# Mutational analysis of a nanobody designed against a DUF2384 protein

The target was a DUF2384 domain-containing protein from Alphaproteobacteria. The site comprised a helical surface and the adjoining C-terminal tail. All structures and effects on binding were computed by a predictive model, not measured.

Target sequence: MTETGLMVAEYALPEDDMVARAAALLGGPDVLDRDVRTRLGAHELLRAGLPVAALERVLSLTARDGPARLDEDEVLTRALGLSRRTYQRWKLRDGPVSADAGNRIWMLASLIAQAEDALGSRAAALEWFARPALALDGRTPLSLLETPAGQELVRQALIRIDQGVYT

Starting nanobody: QVQLVETGGGSVQAGDSLTLSCAASERISSFVTVGWYRQVPGKEREPVAALHIATGRINYADSVEGRFTISRDNAKNTMYLRMSSLKPEDTAVYYCAALRLPRGRPLQMYWGQGTQVTVSS

The two are predicted to dock like this:
Amino acid sequence: MTETGLMVAEYALPEDDMVARAAALLGGPDVLDRDVRTRLGAHELLRAGLPVAALERVLSLTARDGPARLDEDEVLTRALGLSRRTYQRWKLRDGPVSADAGNRIWMLASLIAQAEDALGSRAAALEWFARPALALDGRTPLSLLETPAGQELVRQALIRIDQGVYT
Amino acid sequence: QVQLVETGGGSVQAGDSLTLSCAASERISSFVTVGWYRQVPGKEREPVAALHIATGRINYADSVEGRFTISRDNAKNTMYLRMSSLKPEDTAVYYCAALRLPRGRPLQMYWGQGTQVTVSS
């Protein structure tokens, strides 16, 4: 038995479905100018560079109207490693974001897709990201996205939520 | 808060079947995941079965797979654990559990008070 008696399997959502959901959150083929359905396709997209429109899409998604939203400055700084000044400069251009920003935008979209699946809706996912979580030592999931280690803690918490062993 | 009440426990003989019920004070559709745990005195509470509400995915502990079935009745706000081919090793206090994201509060696991299941050889 591993990890405190958990009967942990791989996250049940197929890998390609998760990739396709992340790509859809970034605006899908209309924004990305390609249909991304596989990890290899996502790799090629990220090497080519994400358009600023994908960044605008994920920020709009997290800050949209309704009861659940994330603070845009926190998303930019904690999840994306960006200042508002850098974001504003990129909005004025028609070229790809930096490779590092693209990787972080993809990571955020992927975790939002996973959270939607685990928690049942976008509203629930965004509320979860924004609130302190006892399972994460009282930190918000959003605050953990600054580092790969924190990102993995968030990913594993979502698996435990899906499997009903989130304690 | 969420209240969960288990019923249906009791004493049976090895090989018998028993169905546990868990009535919830909130609609089942408002939960993220529901499930059953059990605890033998002196040991840690262990997961038995879990049902992910939005997707219908189900997970069972290896020791009960093929013998136990988790299900729900949304109209009655009730979830069930049908236990068949019971063994003395299944003797434990059984708890229902629900994971919920209440508005304005952290994601939290809620527990019932438990119901005793005793299986005689």

Residues were numbered sequentially along each chain. Initially, the nanobody's CDR3 leucines covered a hydrophobic patch formed by target Leu119, Ala124, Trp128, Ile161 and Tyr166, while CDR2 faced target Asp117 and Asp162. Every mutation was made in the nanobody, and each variant was compared with its parent sequence, the best design up to that point.

## Variant 1: T33A, R105L, L107F

T33A in CDR1, with R105L and L107F in CDR3, was predicted to diminish binding greatly. In the parent, nanobody Thr33 hydrogen-bonded to the backbone of target Ile161, and nanobody Leu107 nestled among target Leu119, Trp128, Ile161 and Tyr166. The variant could not be placed reliably. Losing the hydroxyl or crowding the patch with a ring may have been responsible.

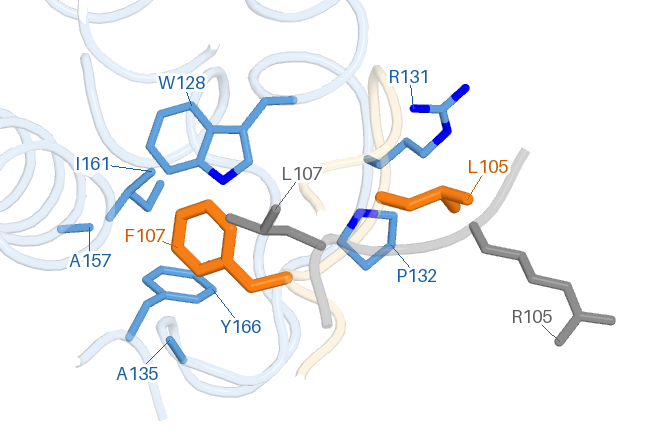
L107F and R105L on the parent pose (old side chains gray, new orange), with target residues including Trp128, Arg131 and Tyr166 in blue. These views use one predicted model apiece and draw its polar contacts as dashes; the text follows the consensus of the predictions, so the two can differ.

## Variant 2: R103K, G104L, L107E

The CDR3 variant R103K, G104L, L107E came out far behind in the prediction. Nanobody Arg103 and Gly104 had only grazed the target near its Arg131, whereas Leu107 had been central to the nanobody's hydrophobic contact. No dependable complex emerged, plausibly because burying a carboxylate among nonpolar side chains is costly.

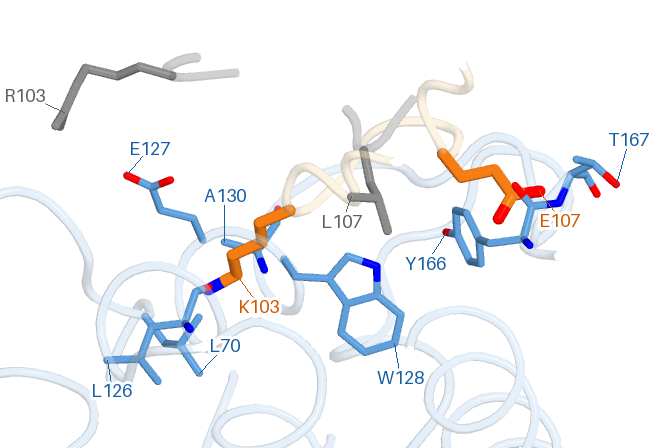
L107E and R103K on the parent pose, with target Glu127, Trp128 and Tyr166.

## Variant 3: T33P, A50I, R57K

With T33P and the CDR2 mutations A50I and R57K, predicted binding was much weaker. Nanobody Arg57 had formed salt bridges with target Asp117 and Asp162, and lysine kept the charge but not the guanidinium geometry. Proline removed the hydroxyl at position 33, while isoleucine added bulk near target Gln163 and Gly164. The variant's pose was too uncertain to distinguish these possible causes.

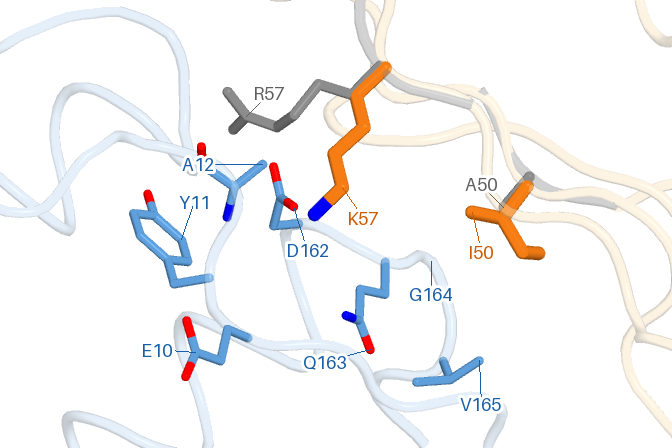
R57K and A50I on the parent pose, with target Asp162, Gln163 and Gly164.

## Variant 4: L99M, L107R, M109R

The variant carrying L99M, L107R and M109R in CDR3 was expected to be a far weaker binder. Both original leucines had rested against target Ile161 and Tyr166, and nanobody Met109 had brushed the target's tail. Bringing arginines to this largely nonpolar surface may explain why no clear binding mode remained.

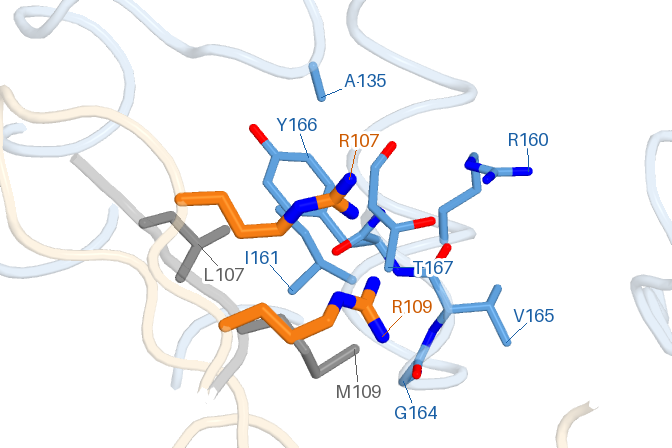
L107R and M109R on the parent pose, with target Ile161, Tyr166 and Thr167.

## Variant 5: T33L, H52F, R105G

The combination of T33L, H52F and R105G was markedly inferior by the score. Nanobody Thr33 and CDR2 His52 had hydrogen-bonded to the backbones of target Ile161 and Ala118, respectively. Neither replacement side chain could form such a bond, a likely reason the model found no convincing arrangement.

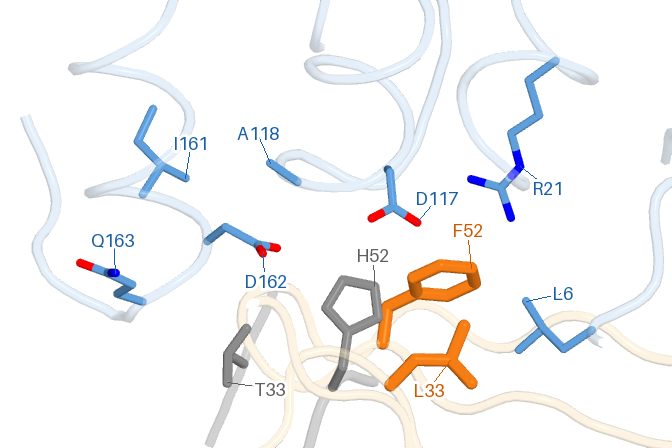
H52F and T33L, with target Ala118, Ile161 and Asp162.

## Variant 6: L99F, R103Q, R105T

Together, L99F, R103Q and R105T were predicted to diminish binding sharply. The nanobody's arginines had made only glancing contact around target Arg131, while its Leu99 had fitted against target Ile161 and Tyr166. A rigid ring may have been too large there, although the unresolved pose left this untested.

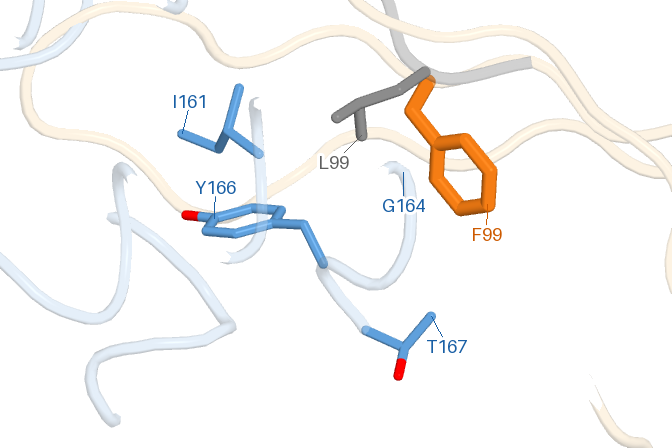
L99F on the parent pose, with target Ile161 and Tyr166.

## Variant 7: A50F, A54I, G104R

A50F and A54I in CDR2, combined with G104R, gave much weaker predicted binding. These small nanobody residues had lain close to target Gly164, Gly120 and Arg131, respectively. Their faint contacts did not explain the loss of a defined pose, though there may have been little room for larger side chains.

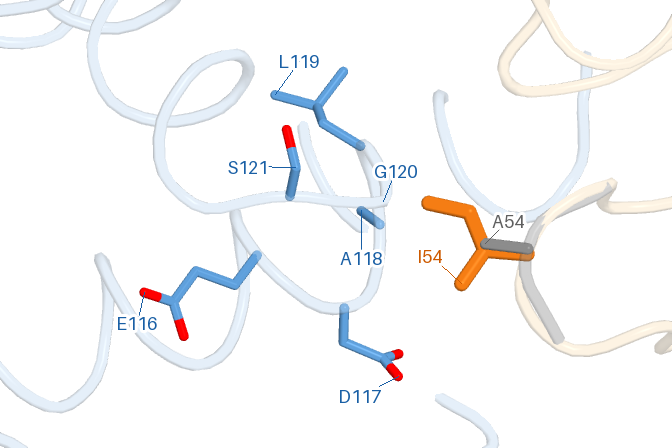
A54I on the parent pose, with target Ala118, Leu119 and Gly120.

## Variant 8: H52R, L101Y, R105D

The H52R, L101Y, R105D variant fell far behind its parent in the prediction. Nanobody His52 had sat against target Ala118 and Asp162, and nanobody Leu101 against target Ala124. No trustworthy pose was obtained. Despite the acidic surroundings, a long arginine may have been unable to reproduce histidine's compact fit, but the other mutations could also have contributed.

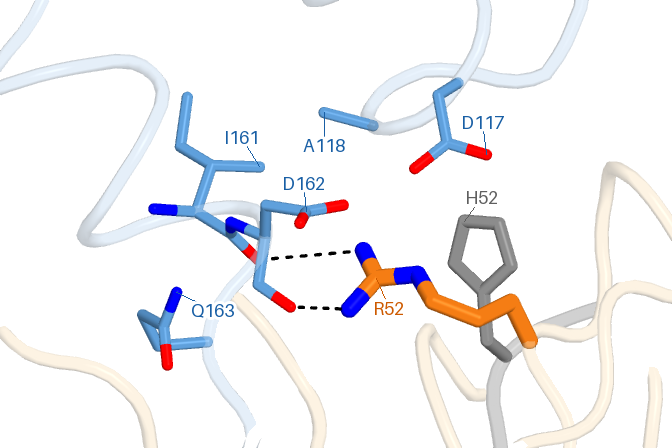
H52R, with target Asp117, Ala118 and Asp162.

## Variant 9: G104R, R105G, L107K

With G104R, R105G and L107K, the nanobody was expected to be a much weaker binder. The first two mutations shifted an arginine along CDR3 near target Arg131, and the third put a charge where leucine had met the hydrophobic patch. As in the variants with glutamate or arginine at position 107, the complex was poorly defined.

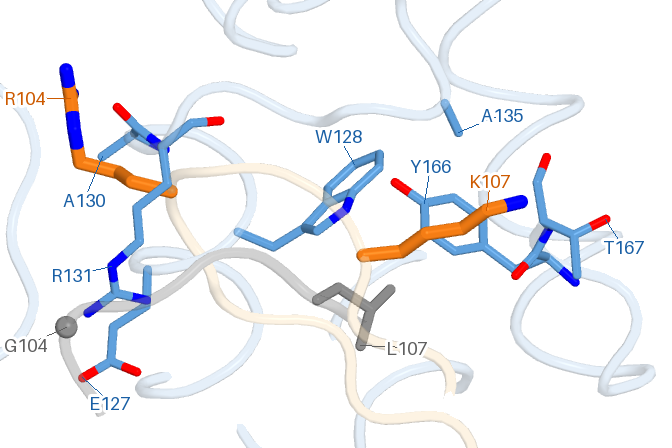
L107K and G104R on the parent pose, with target Trp128, Arg131 and Tyr166.

## Variant 10: T33N, T55K, R105S

T33N, T55K and R105S were together predicted to boost binding, and this variant became the parent sequence. Nanobody Asn33 preserved the hydrogen bond to the backbone of target Ile161. In CDR2, Thr55 had scarcely reached target Asp117, whereas lysine lay against it and formed salt bridges with both it and target Asp162. Nanobody Ser105 gained a backbone hydrogen bond to target Glu127.

Neighboring contacts also changed. Nanobody Arg57 gave up its salt bridge to target Asp117 and engaged target Asp162 more closely. Nanobody Ala50 settled against target Gly164, while nanobody His52 lost its packing with target Ala118. Better pairing with the aspartates was a plausible source of the gain, but no mutation was tested alone.

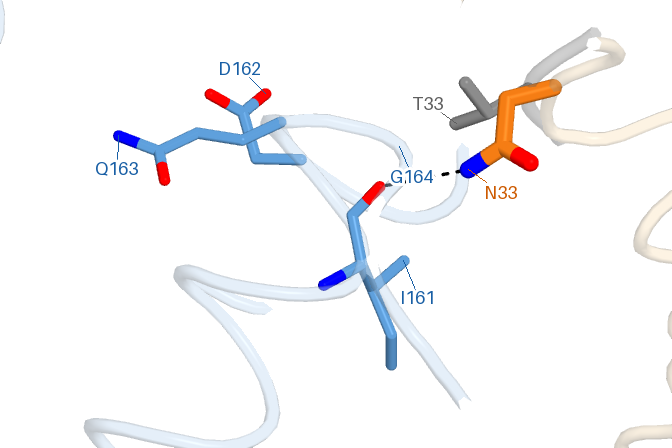
T33N, with target Ile161 through Gly164.

## Variant 11: V32A, N59R, L101K

Adding V32A, N59R and L101K produced a variant far inferior by the score. CDR1 Val32 had contacted target Leu119, CDR2 Asn59 had hydrogen-bonded to the backbone of target Gln163, and CDR3 Leu101 had leaned on target Ala124 and Glu127. Reduced nonpolar coverage and a disturbed hydrogen bond could both account for the lack of a reliable pose.

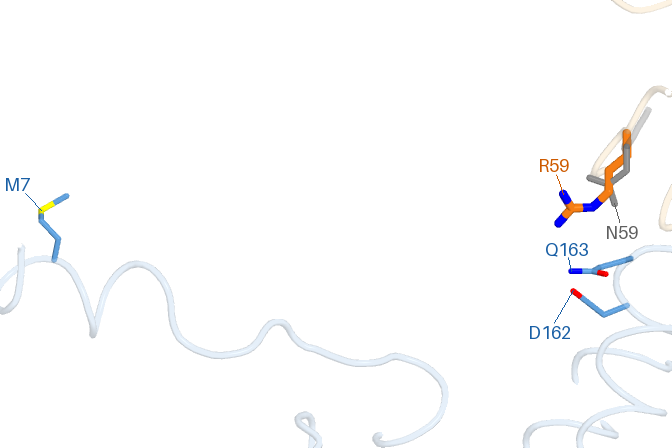
N59R, with target Met7, Asp162 and Gln163.

## Variant 12: I58T, L101F, R103P

The I58T, L101F, R103P variant came out ahead in the prediction, and all three mutations were carried forward. Nanobody Phe101 retained leucine's contacts with target Ala124 and Glu127 and also reached target Leu119 and Trp128, suggesting that the ring covered the hydrophobic patch more fully. CDR2 position 58 made no persistent contact before or after, and position 103 stayed peripheral, although proline may have stiffened CDR3. Nanobody Arg57 lost its packing against target Asp162.

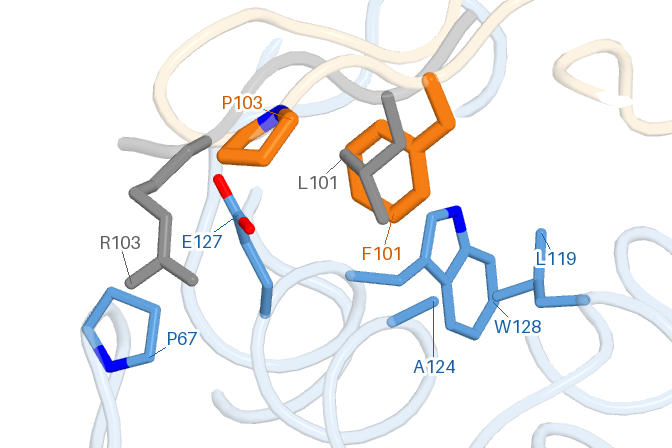
L101F and R103P, with target Leu119, Ala124, Glu127 and Trp128.

## Variant 13: K55L, T58L, L99I

Predicted binding was far weaker after K55L, T58L and L99I. Leucine at nanobody position 55 could not maintain the salt bridges to target Asp117 and Asp162, and a β-branched isoleucine at position 99 may have fitted poorly against target Ile161 and Tyr166. The model did not settle on a binding mode.

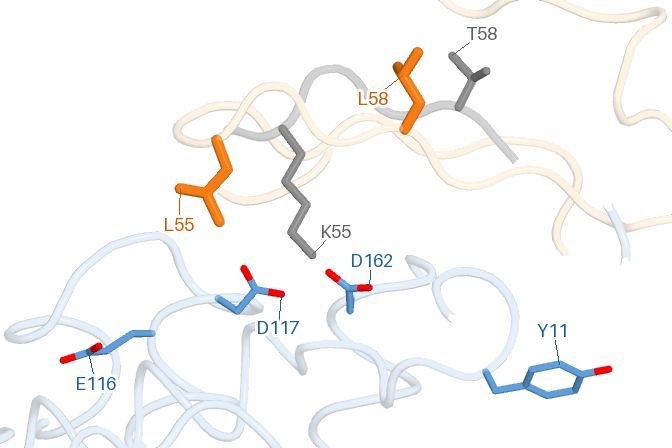
K55L and T58L, with target Asp117 and Asp162.

## Variant 14: N33L, T58I, S105R

N33L, with the reversions T58I and S105R, was predicted to diminish binding severely. Nanobody Leu33 touched target Gly164 but lacked the hydrogen bond to target Ile161. The nanobody shifted, and its Ala50, Asn59 and Leu99 lost their interactions with target Gly164, Gln163 and Ile161, respectively. The reverted positions made little or no contact in either form, so the loss of a polar anchor at position 33 was the likeliest explanation.

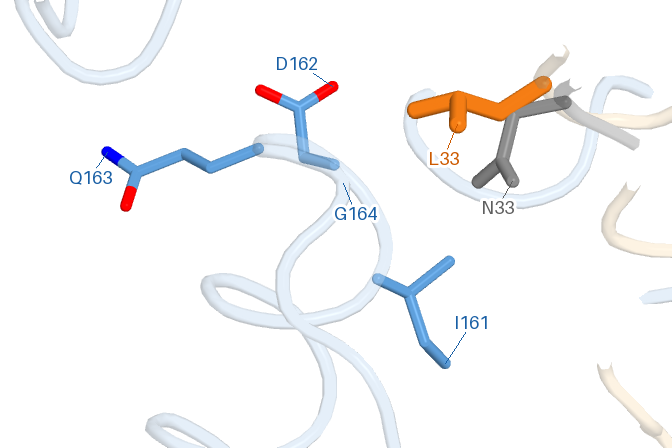
N33L, with target Ile161 through Gly164.

## Variant 15: P102G, P103E, P106I

The CDR3 variant P102G, P103E, P106I was superior by the score and was retained. Nanobody Gly102 and Glu103 lost the prolines' light contact with target Glu127, and nanobody Ile106 only skimmed target Pro132. However, nanobody Ser105 now lay against target Glu127 and hydrogen-bonded to it, while nanobody Gly104 lost its backbone bond to that residue. Removing the prolines may have helped indirectly by letting the loop rearrange.

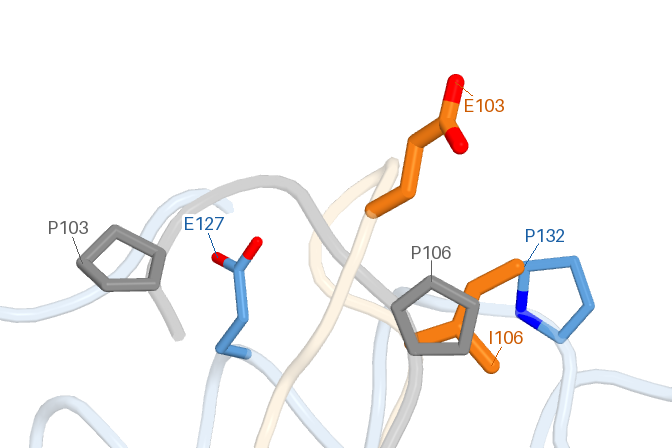
P106I and P103E, with target Glu127 and Pro132.

## Final design and target preferences

Variant 15 was the best design overall and was expected to be a far stronger binder than the starting nanobody. It carried T33N, T55K, I58T, L101F, P102G, R103E, R105S and P106I, and its interface was predicted with confidence.

Final sequence: QVQLVETGGGSVQAGDSLTLSCAASERISSFVNVGWYRQVPGKEREPVAALHIAKGRTNYADSVEGRFTISRDNAKNTMYLRMSSLKPEDTAVYYCAALRFGEGSILQMYWGQGTQVTVSS

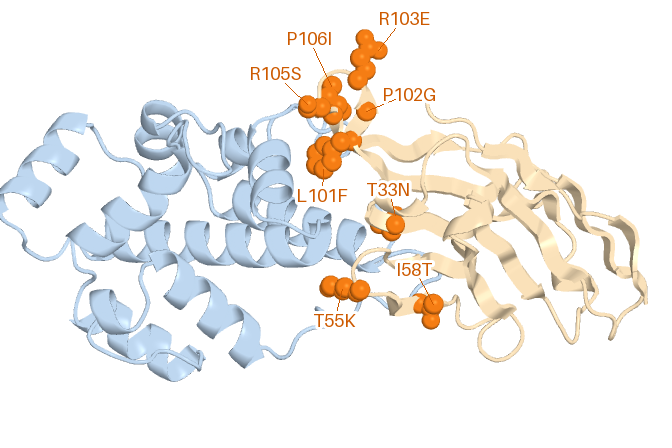
The final complex, with the target in pale blue, the nanobody in pale orange and side chains differing from the start as orange spheres.

The predictions favored hydrophobic side chains over the target patch around Leu119, Trp128, Ile161 and Tyr166, supplied by nanobody Val32, Leu99, Phe101 and Leu107. Opposite target Asp117 and Asp162, they favored positive charge, from nanobody Lys55 and Arg57. Polar nanobody residues Asn33, His52, Asn59 and framework Tyr37 hydrogen-bonded to the target backbone, and the nanobody's small Ser105 paired with target Glu127.

The predictions disfavored variants with charge or an aromatic ring at nanobody position 107, replacements for its Leu99 or His52, nonpolar residues at 33 or 55, or added bulk at 50 or 104. Because mutations were always made in groups, these preferences for individual positions remained inferences.